# Shaping a nanobody against an anti-sigma F factor antagonist

A lone tyrosine stands among leucines, glycines and lysines on a mostly helical face of our target, the anti-sigma F factor antagonist from Natranaerobiales. What should a nanobody offer such a surface?

The target sequence: MDINVQKKGENLIVHLSGELDHHTSNLFREKIDRELKKGIYDNLVLDLSNLSFMDSSGIGAVLGRYKKIKSQNGQVFACGMNEQVKKLAEMSGLTKVINYYQNLSELERKL

The starting nanobody: QVQLQESGGGLVQAGGSLRLSCAASGNISSDSWMGWYRQAPGKEREFVAAIIGGDVTFYADSVKGRFTISRDNAKNTVYLQMNSLKPEDTAVYYCASHVFKYWGQGTQVTVSS

Backbone model:
Amino acid sequence: MDINVQKKGENLIVHLSGELDHHTSNLFREKIDRELKKGIYDNLVLDLSNLSFMDSSGIGAVLGRYKKIKSQNGQVFACGMNEQVKKLAEMSGLTKVINYYQNLSELERKL
Amino acid sequence: QVQLQESGGGLVQAGGSLRLSCAASGNISSDSWMGWYRQAPGKEREFVAAIIGGDVTFYADSVKGRFTISRDNAKNTVYLQMNSLKPEDTAVYYCASHVFKYWGQGTQVTVSS
């Protein structure tokens, strides 16, 4: 799994590629938590357009970051879910707490 | 391997309350996702509520404000408190863990008008 982070104003934009599962969730947690310690962000933006797969460990890792951002009065956005990831997010309840868009361009117009 | 056992279902009048329990056995992390789903006759299984860890909760719109999910990590048990029950809440209720990897056998809830 590859994780690329970029700071864009008050937004932390995270580009994920590969799989977010029980093997890779710790890398995701550590990378995002390290970036969150560097500053305060209004929005965590997850670009999932190159993410091929997610499981319950991945959902847990995302929700843990949601809880941290929410405690700082921030929001979580996501874009680019494939059908497997979208179905998992819907059935797990993740889509009840994040703002989802089709692609990053659409998402950025809402920030 | 995780095994899940639901209990607490039954027959109740509309407006009444029930509390469902889901006892888990096996290796479950206190931070793992656990959820409740339901399936009425002739319908697809639908999401009801989920909890991550001890305090992050989510609800289907149809039950929000009436149902409360909670977790007792010491007992390895998840609860669904169902208040203000309606006939349309009639279904078999299933507990799930690891986002659908493990399911319980279900417990019947019947709400009479």

Every structure and outcome here is computed, and none is measured. Residues are numbered sequentially along each chain, without an antibody numbering scheme. Each design makes replacements in the nanobody and is compared with the incumbent, the best design so far. We begin with the starting nanobody, which has no reliable modelled position on the target.

## CDR2 and the base of CDR3

Suppose we claim that D55S+F58Y+V99P binds about as well as the incumbent. True or false? False: it is predicted to bind worse. CDR2 loses a charge and gains hydroxyls, while CDR3 takes a backbone-restricting proline. Neither version settles on the target, so we cannot single out a cause.

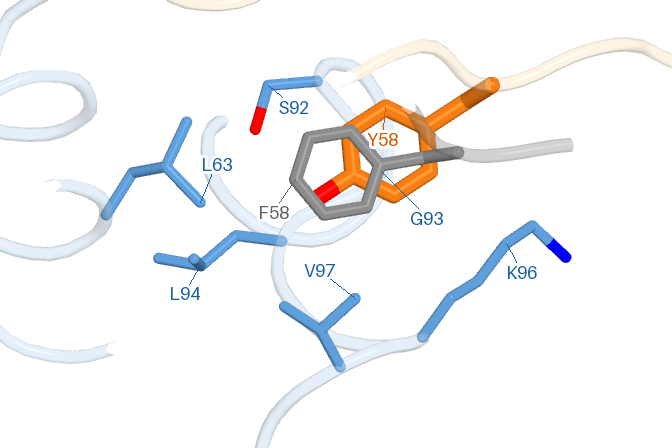
F58Y near target Leu63, Gly93, Lys96 and Val97, with the old side chain gray, the new one orange and target residues blue. Each close-up shows one of several predicted models, with close polar atoms joined by dashes; the text counts only contacts that most of the models share.

What does H98S do to binding? Predicted strength is essentially unaffected. The small serine in CDR3 grazes target Ser56, whereas the histidine had no dependable placement. So light a touch apparently adds little, and the incumbent stays.

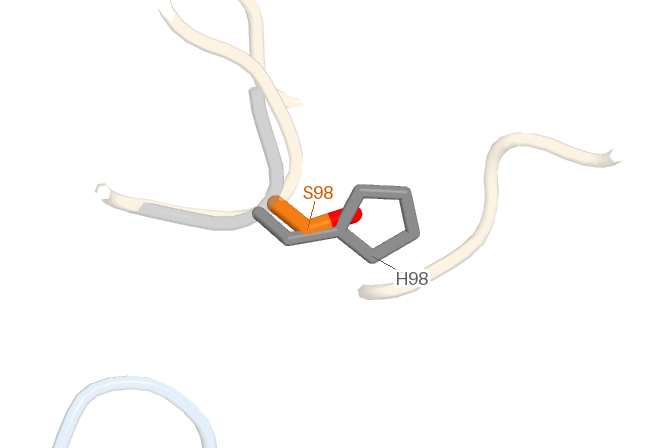
H98S, with the old binder laid onto the new pose and no target residue close enough to draw.

Is F58L an upgrade? No, the prediction makes it more of a sidegrade. This CDR2 position trades its aromatic ring for a branched chain and stays hydrophobic, but the binder still finds no definite seat. We keep phenylalanine.

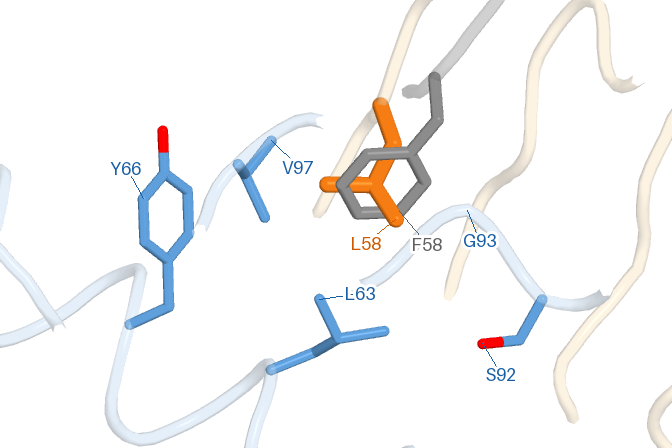
F58L with target Leu63, Tyr66, Gly93 and Val97.

Would you accept that I52Y+D55Y+Y59D ties with the incumbent? You should not, since its computed binding is weaker. CDR2 gains two large rings, loses another and has its negative charge moved. With no trustworthy arrangement before or after, contacts cannot explain the loss.

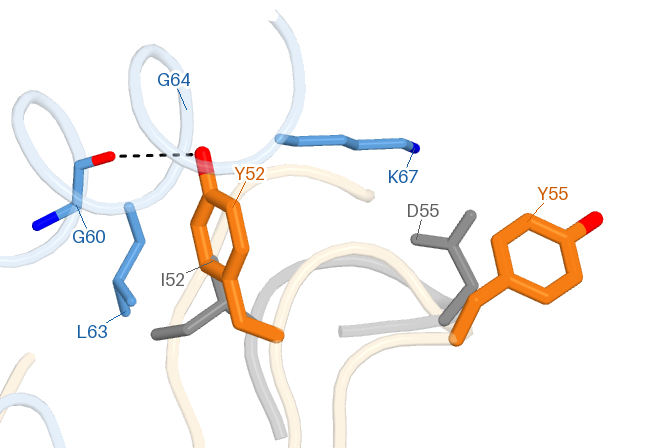
I52Y+D55Y with target Gly60, Leu63, Gly64 and Lys67.

## Along CDR3

How does V99Y affect binding? Predicted strength decreases. A compact valine in CDR3 becomes a long aromatic side chain with a polar tip. The extra bulk may be hard to accommodate, though neither design is placed well enough to show a clash.

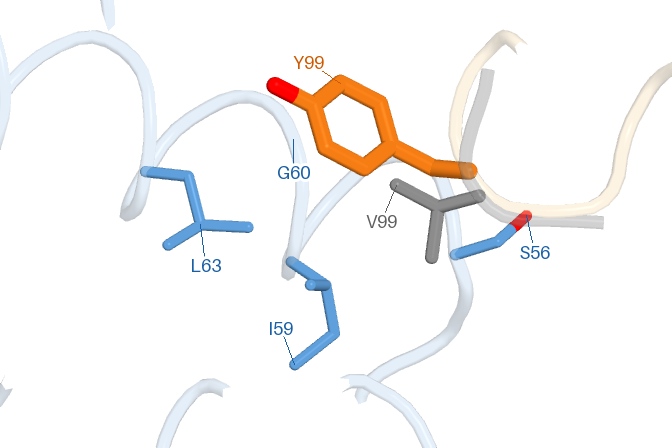
V99Y near target Ser56, Ile59, Gly60 and Leu63, with the old binder laid onto the new pose.

Is V99R, at the same position, an upgrade? No, it is a predicted downgrade, again without a settled complex. Arginine and tyrosine are both larger and more polar than valine, so we might infer that this position prefers something small and hydrophobic.

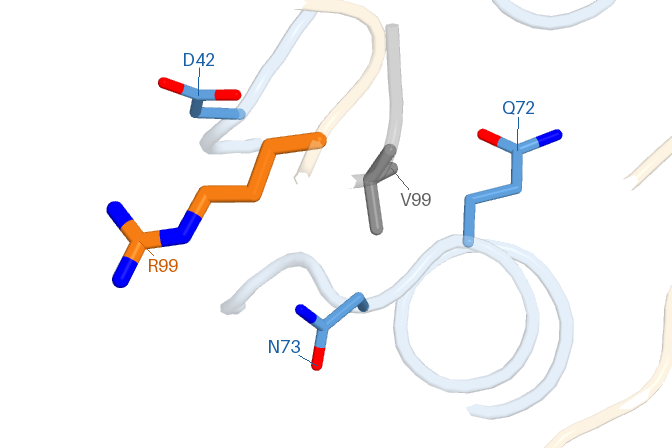
V99R near target Asp42, Gln72 and Asn73, with the old binder laid onto the new pose.

True or false: I52P+Y59H+F100E and the incumbent bind about equally? False, as the variant is expected to bind worse. Proline constrains CDR2, histidine replaces a tyrosine there, and CDR3 exchanges a greasy ring for a charge. Any of these could hurt, and the binding mode remains unresolved.

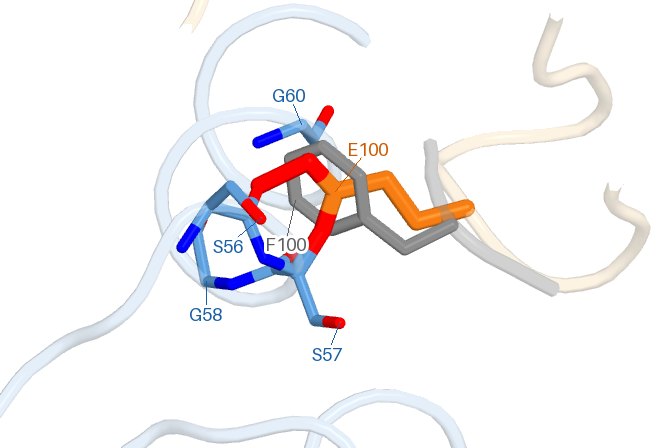
F100E near target Ser56, Ser57, Gly58 and Gly60, with the old binder laid onto the new pose.

## Side chains across the two loops

What is the impact of V56Q? Modelled binding weakens. Glutamine puts a flexible, polar amide where CDR2 had a small hydrophobic branch. Perhaps that nonpolar surface is useful, but we have no reliable contacts to check.

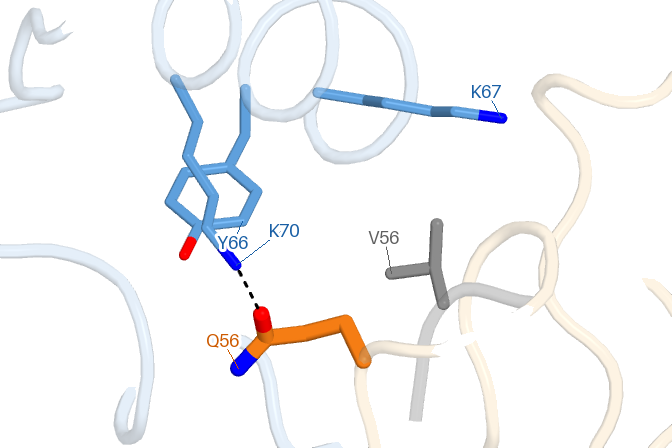
V56Q with target Tyr66, Lys67 and Lys70.

Does V56E+Y59V+H98N count as an upgrade? No, it is computed to be a downgrade. Binder position 56 again turns polar, which fits the previous result. However, rings also disappear from CDR2 and CDR3, and the docking stays too uncertain to apportion blame.

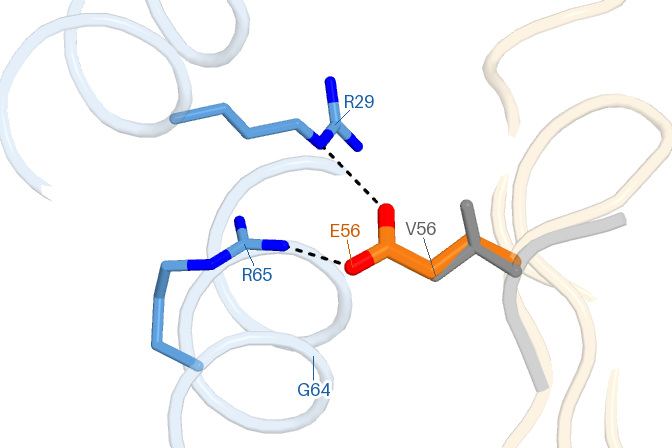
V56E near target Arg29, Gly64 and Arg65, with the old binder laid onto the new pose.

Can we say that F100Y binds about as well as the incumbent? We cannot, because it is predicted to bind worse. The only addition is a hydroxyl on a CDR3 ring. Burying such a group without a partner is costly, which is one possible explanation, although neither design docks convincingly.

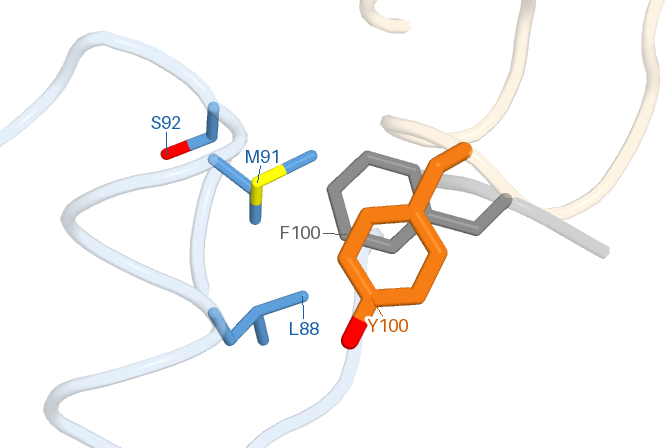
F100Y with target Leu88, Met91 and Ser92.

What happens to binding with A50L+D55L+F100M? Its predicted strength falls. CDR2 gains two leucines and CDR3 swaps a ring for a flexible chain, yet the binder remains unplaced. Adding hydrophobic side chains is evidently not enough in itself.

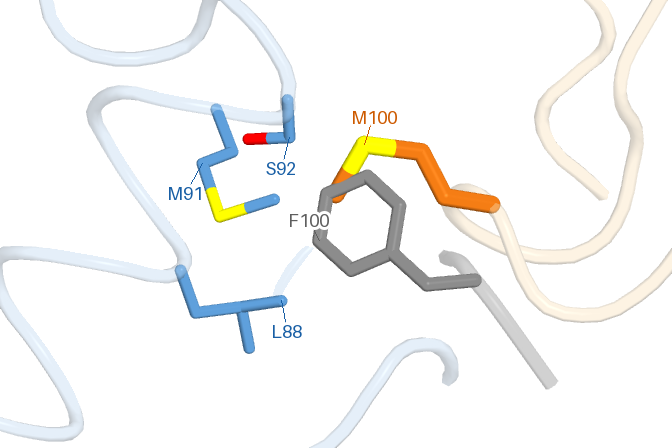
F100M with target Leu88, Met91 and Ser92.

## Around position 52 of CDR2

Is I52E an upgrade? No, the calculation makes it a downgrade. Glutamate replaces a hydrophobic side chain with a charge that is expensive to remove from water. No credible complex emerges to test that explanation, and the starting nanobody is still the incumbent.

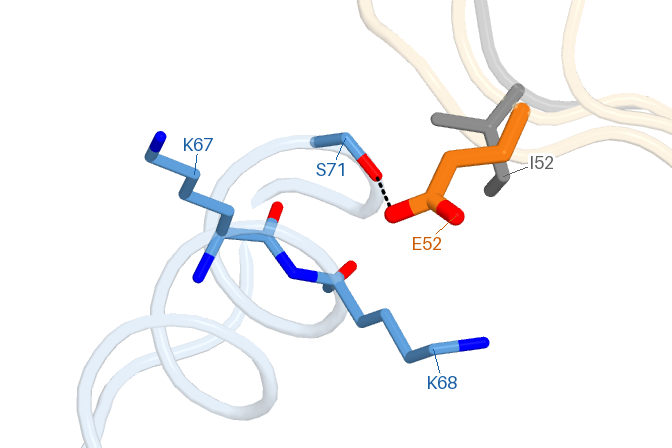
I52E near target Lys67, Lys68 and Ser71, with the old binder laid onto the new pose.

Suppose we claim that I52F and the incumbent bind about equally. True or false? False: the variant is predicted to bind better. The binder now takes a defined position, with its Phe52 resting against target Leu63 and Gly64. Glycine has no side chain, so it leaves an open stretch of helix that a flat ring can plausibly cover better than isoleucine can. I52F is carried forward.

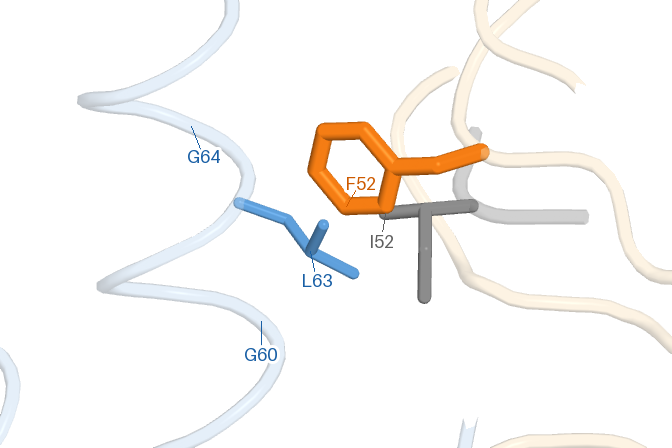
I52F with target Gly60, Leu63 and Gly64.

How does A50V+F52Y+H98T change binding? Predicted strength drops sharply. In the incumbent, Ala50 brushes target Ser92, Phe52 covers target Leu63 and Gly64, and His98 makes a backbone hydrogen bond with target Ser56. The variant loses that defined arrangement altogether. A hydroxyl on the ring or extra bulk at position 50 might disturb the fit, but no replacement is isolated here. The incumbent stands.

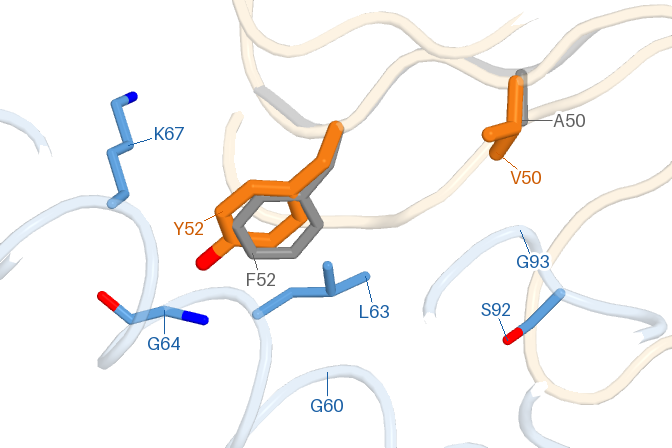
F52Y+A50V near target Gly60, Leu63, Gly64 and Ser92, with the variant laid onto the earlier design's pose.

## Facing the target's helices and the Gly93 loop

Is F58M an upgrade? Yes, and a large one in the prediction. Methionine in CDR2 lies against the same target residues as phenylalanine did: Leu63, Gly93, Lys96 and Val97. The new contact is elsewhere, as the binder's framework Phe47 meets target Ser92.

We can infer that the slimmer, flexible chain lets the two surfaces settle together more closely. Leucine made no real difference here, but it was tried before Phe52 was present, so the comparison is imperfect. F58M joins the incumbent.

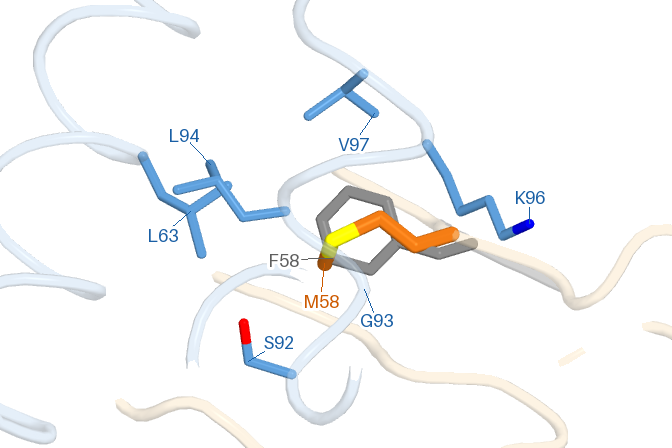
F58M with target Leu63, Gly93, Lys96 and Val97.

True or false: H98G binds about as well as this incumbent? True, the two are predicted to be about equal. Histidine at this CDR3 position now only skims target Ser56, and glycine does likewise. As with the earlier serine, removing the ring seems to matter little. The incumbent is unchanged.

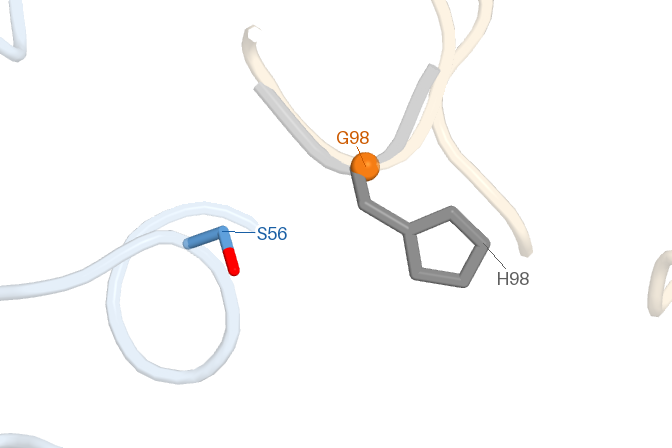
H98G with target Ser56.

What is the effect of G53E+T57L+H98G? Computed binding strength increases. In CDR2, Gly53 made a backbone hydrogen bond with target Lys67, and Glu53 now forms a salt bridge with that lysine. Binder position 57 stays in marginal contact with target Val97, as does position 98 with target Ser56.

Since H98G alone was neutral, the new charge pair is the likeliest explanation, though G53E is never separated from T57L. All three replacements are carried forward.

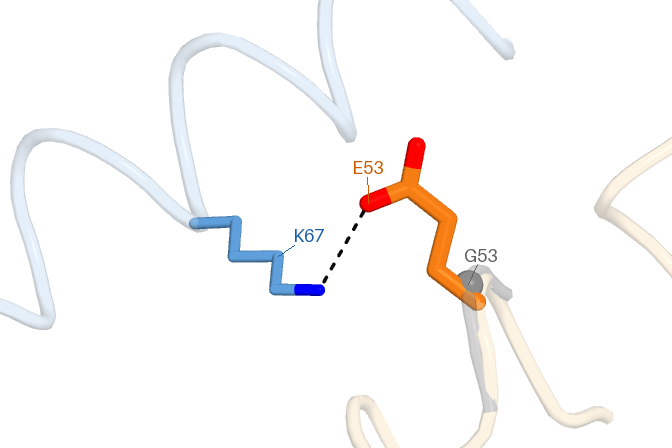
G53E with target Lys67.

Is W33H+V56L+M58W an upgrade? No, it is a steep predicted downgrade. In the incumbent, Trp33 of CDR1 leans on target Ser92 and hydrogen-bonds to its backbone, Val56 sits against target Tyr66 and Lys67, and Met58 occupies the patch around target Leu63 and Val97. Shrinking the first while enlarging the other two leaves no dependable complex. Lost packing and crowding are both plausible, and we cannot separate them.

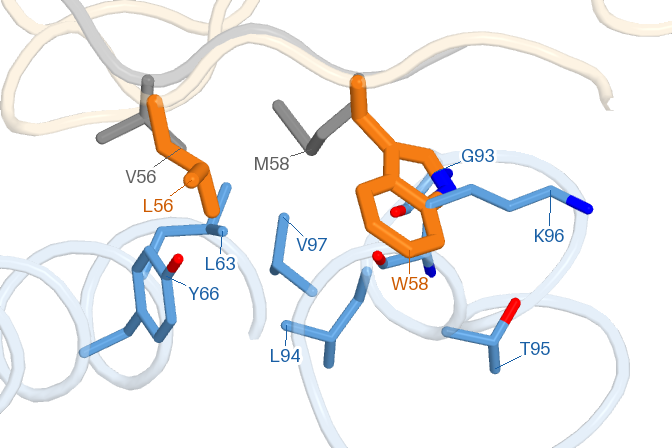
M58W+V56L near target Leu63, Tyr66, Gly93 and Val97, with the variant laid onto the earlier design's pose.

## What the target asks of a binder

The best design carries I52F+G53E+T57L+F58M+H98G. It is predicted to bind far better than the starting nanobody, through a confidently modelled interface.

Its sequence: QVQLQESGGGLVQAGGSLRLSCAASGNISSDSWMGWYRQAPGKEREFVAAIFEGDVLMYADSVKGRFTISRDNAKNTVYLQMNSLKPEDTAVYYCASGVFKYWGQGTQVTVSS

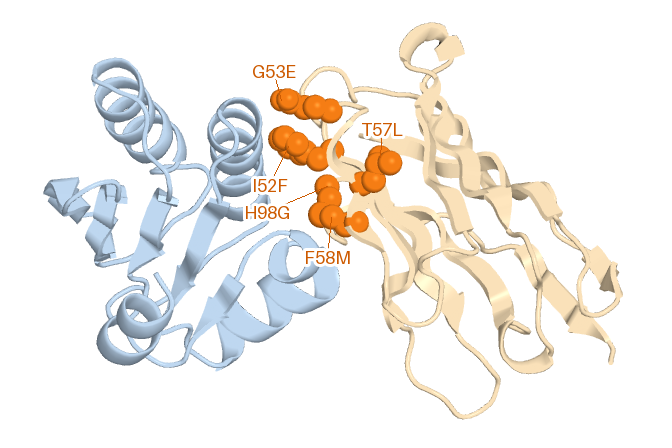
The final complex, with the target pale blue, the binder pale orange and side chains that differ from the start as orange spheres.

The predictions favor a closely fitted hydrophobic centre. Binder position 52 suits a flat, nonpolar ring over target Gly60, Leu63 and Gly64, and position 58 suits a flexible methionine between target Leu63 and the Gly93 loop. These two choices have the clearest support, because each improves the prediction on its own.

Around them, the binder's Val56 meets target Tyr66 and Lys67, Val99 meets target Ser56, Ile59 and Ser92, and Phe100 meets target Leu88 and Met91. The binder's Trp33 and framework Tyr37 add packing and hydrogen bonds to the backbone of target Ser92 and Met91, respectively, while Phe47 covers target Ser92 and Gly93. Acidic side chains suit the lysines: binder Glu53 and Asp55 pair with target Lys67, and framework Asp61 with target Lys96. Position 98 appears to need little side chain.

The predictions disfavor glutamate at binder position 52, glutamine at 56, tyrosine or arginine at 99, and tyrosine at 100, although these were all tried before the binder had a defined position. Tyrosine at 52 and tryptophan at 58 also deserve caution, but they appear only alongside other replacements.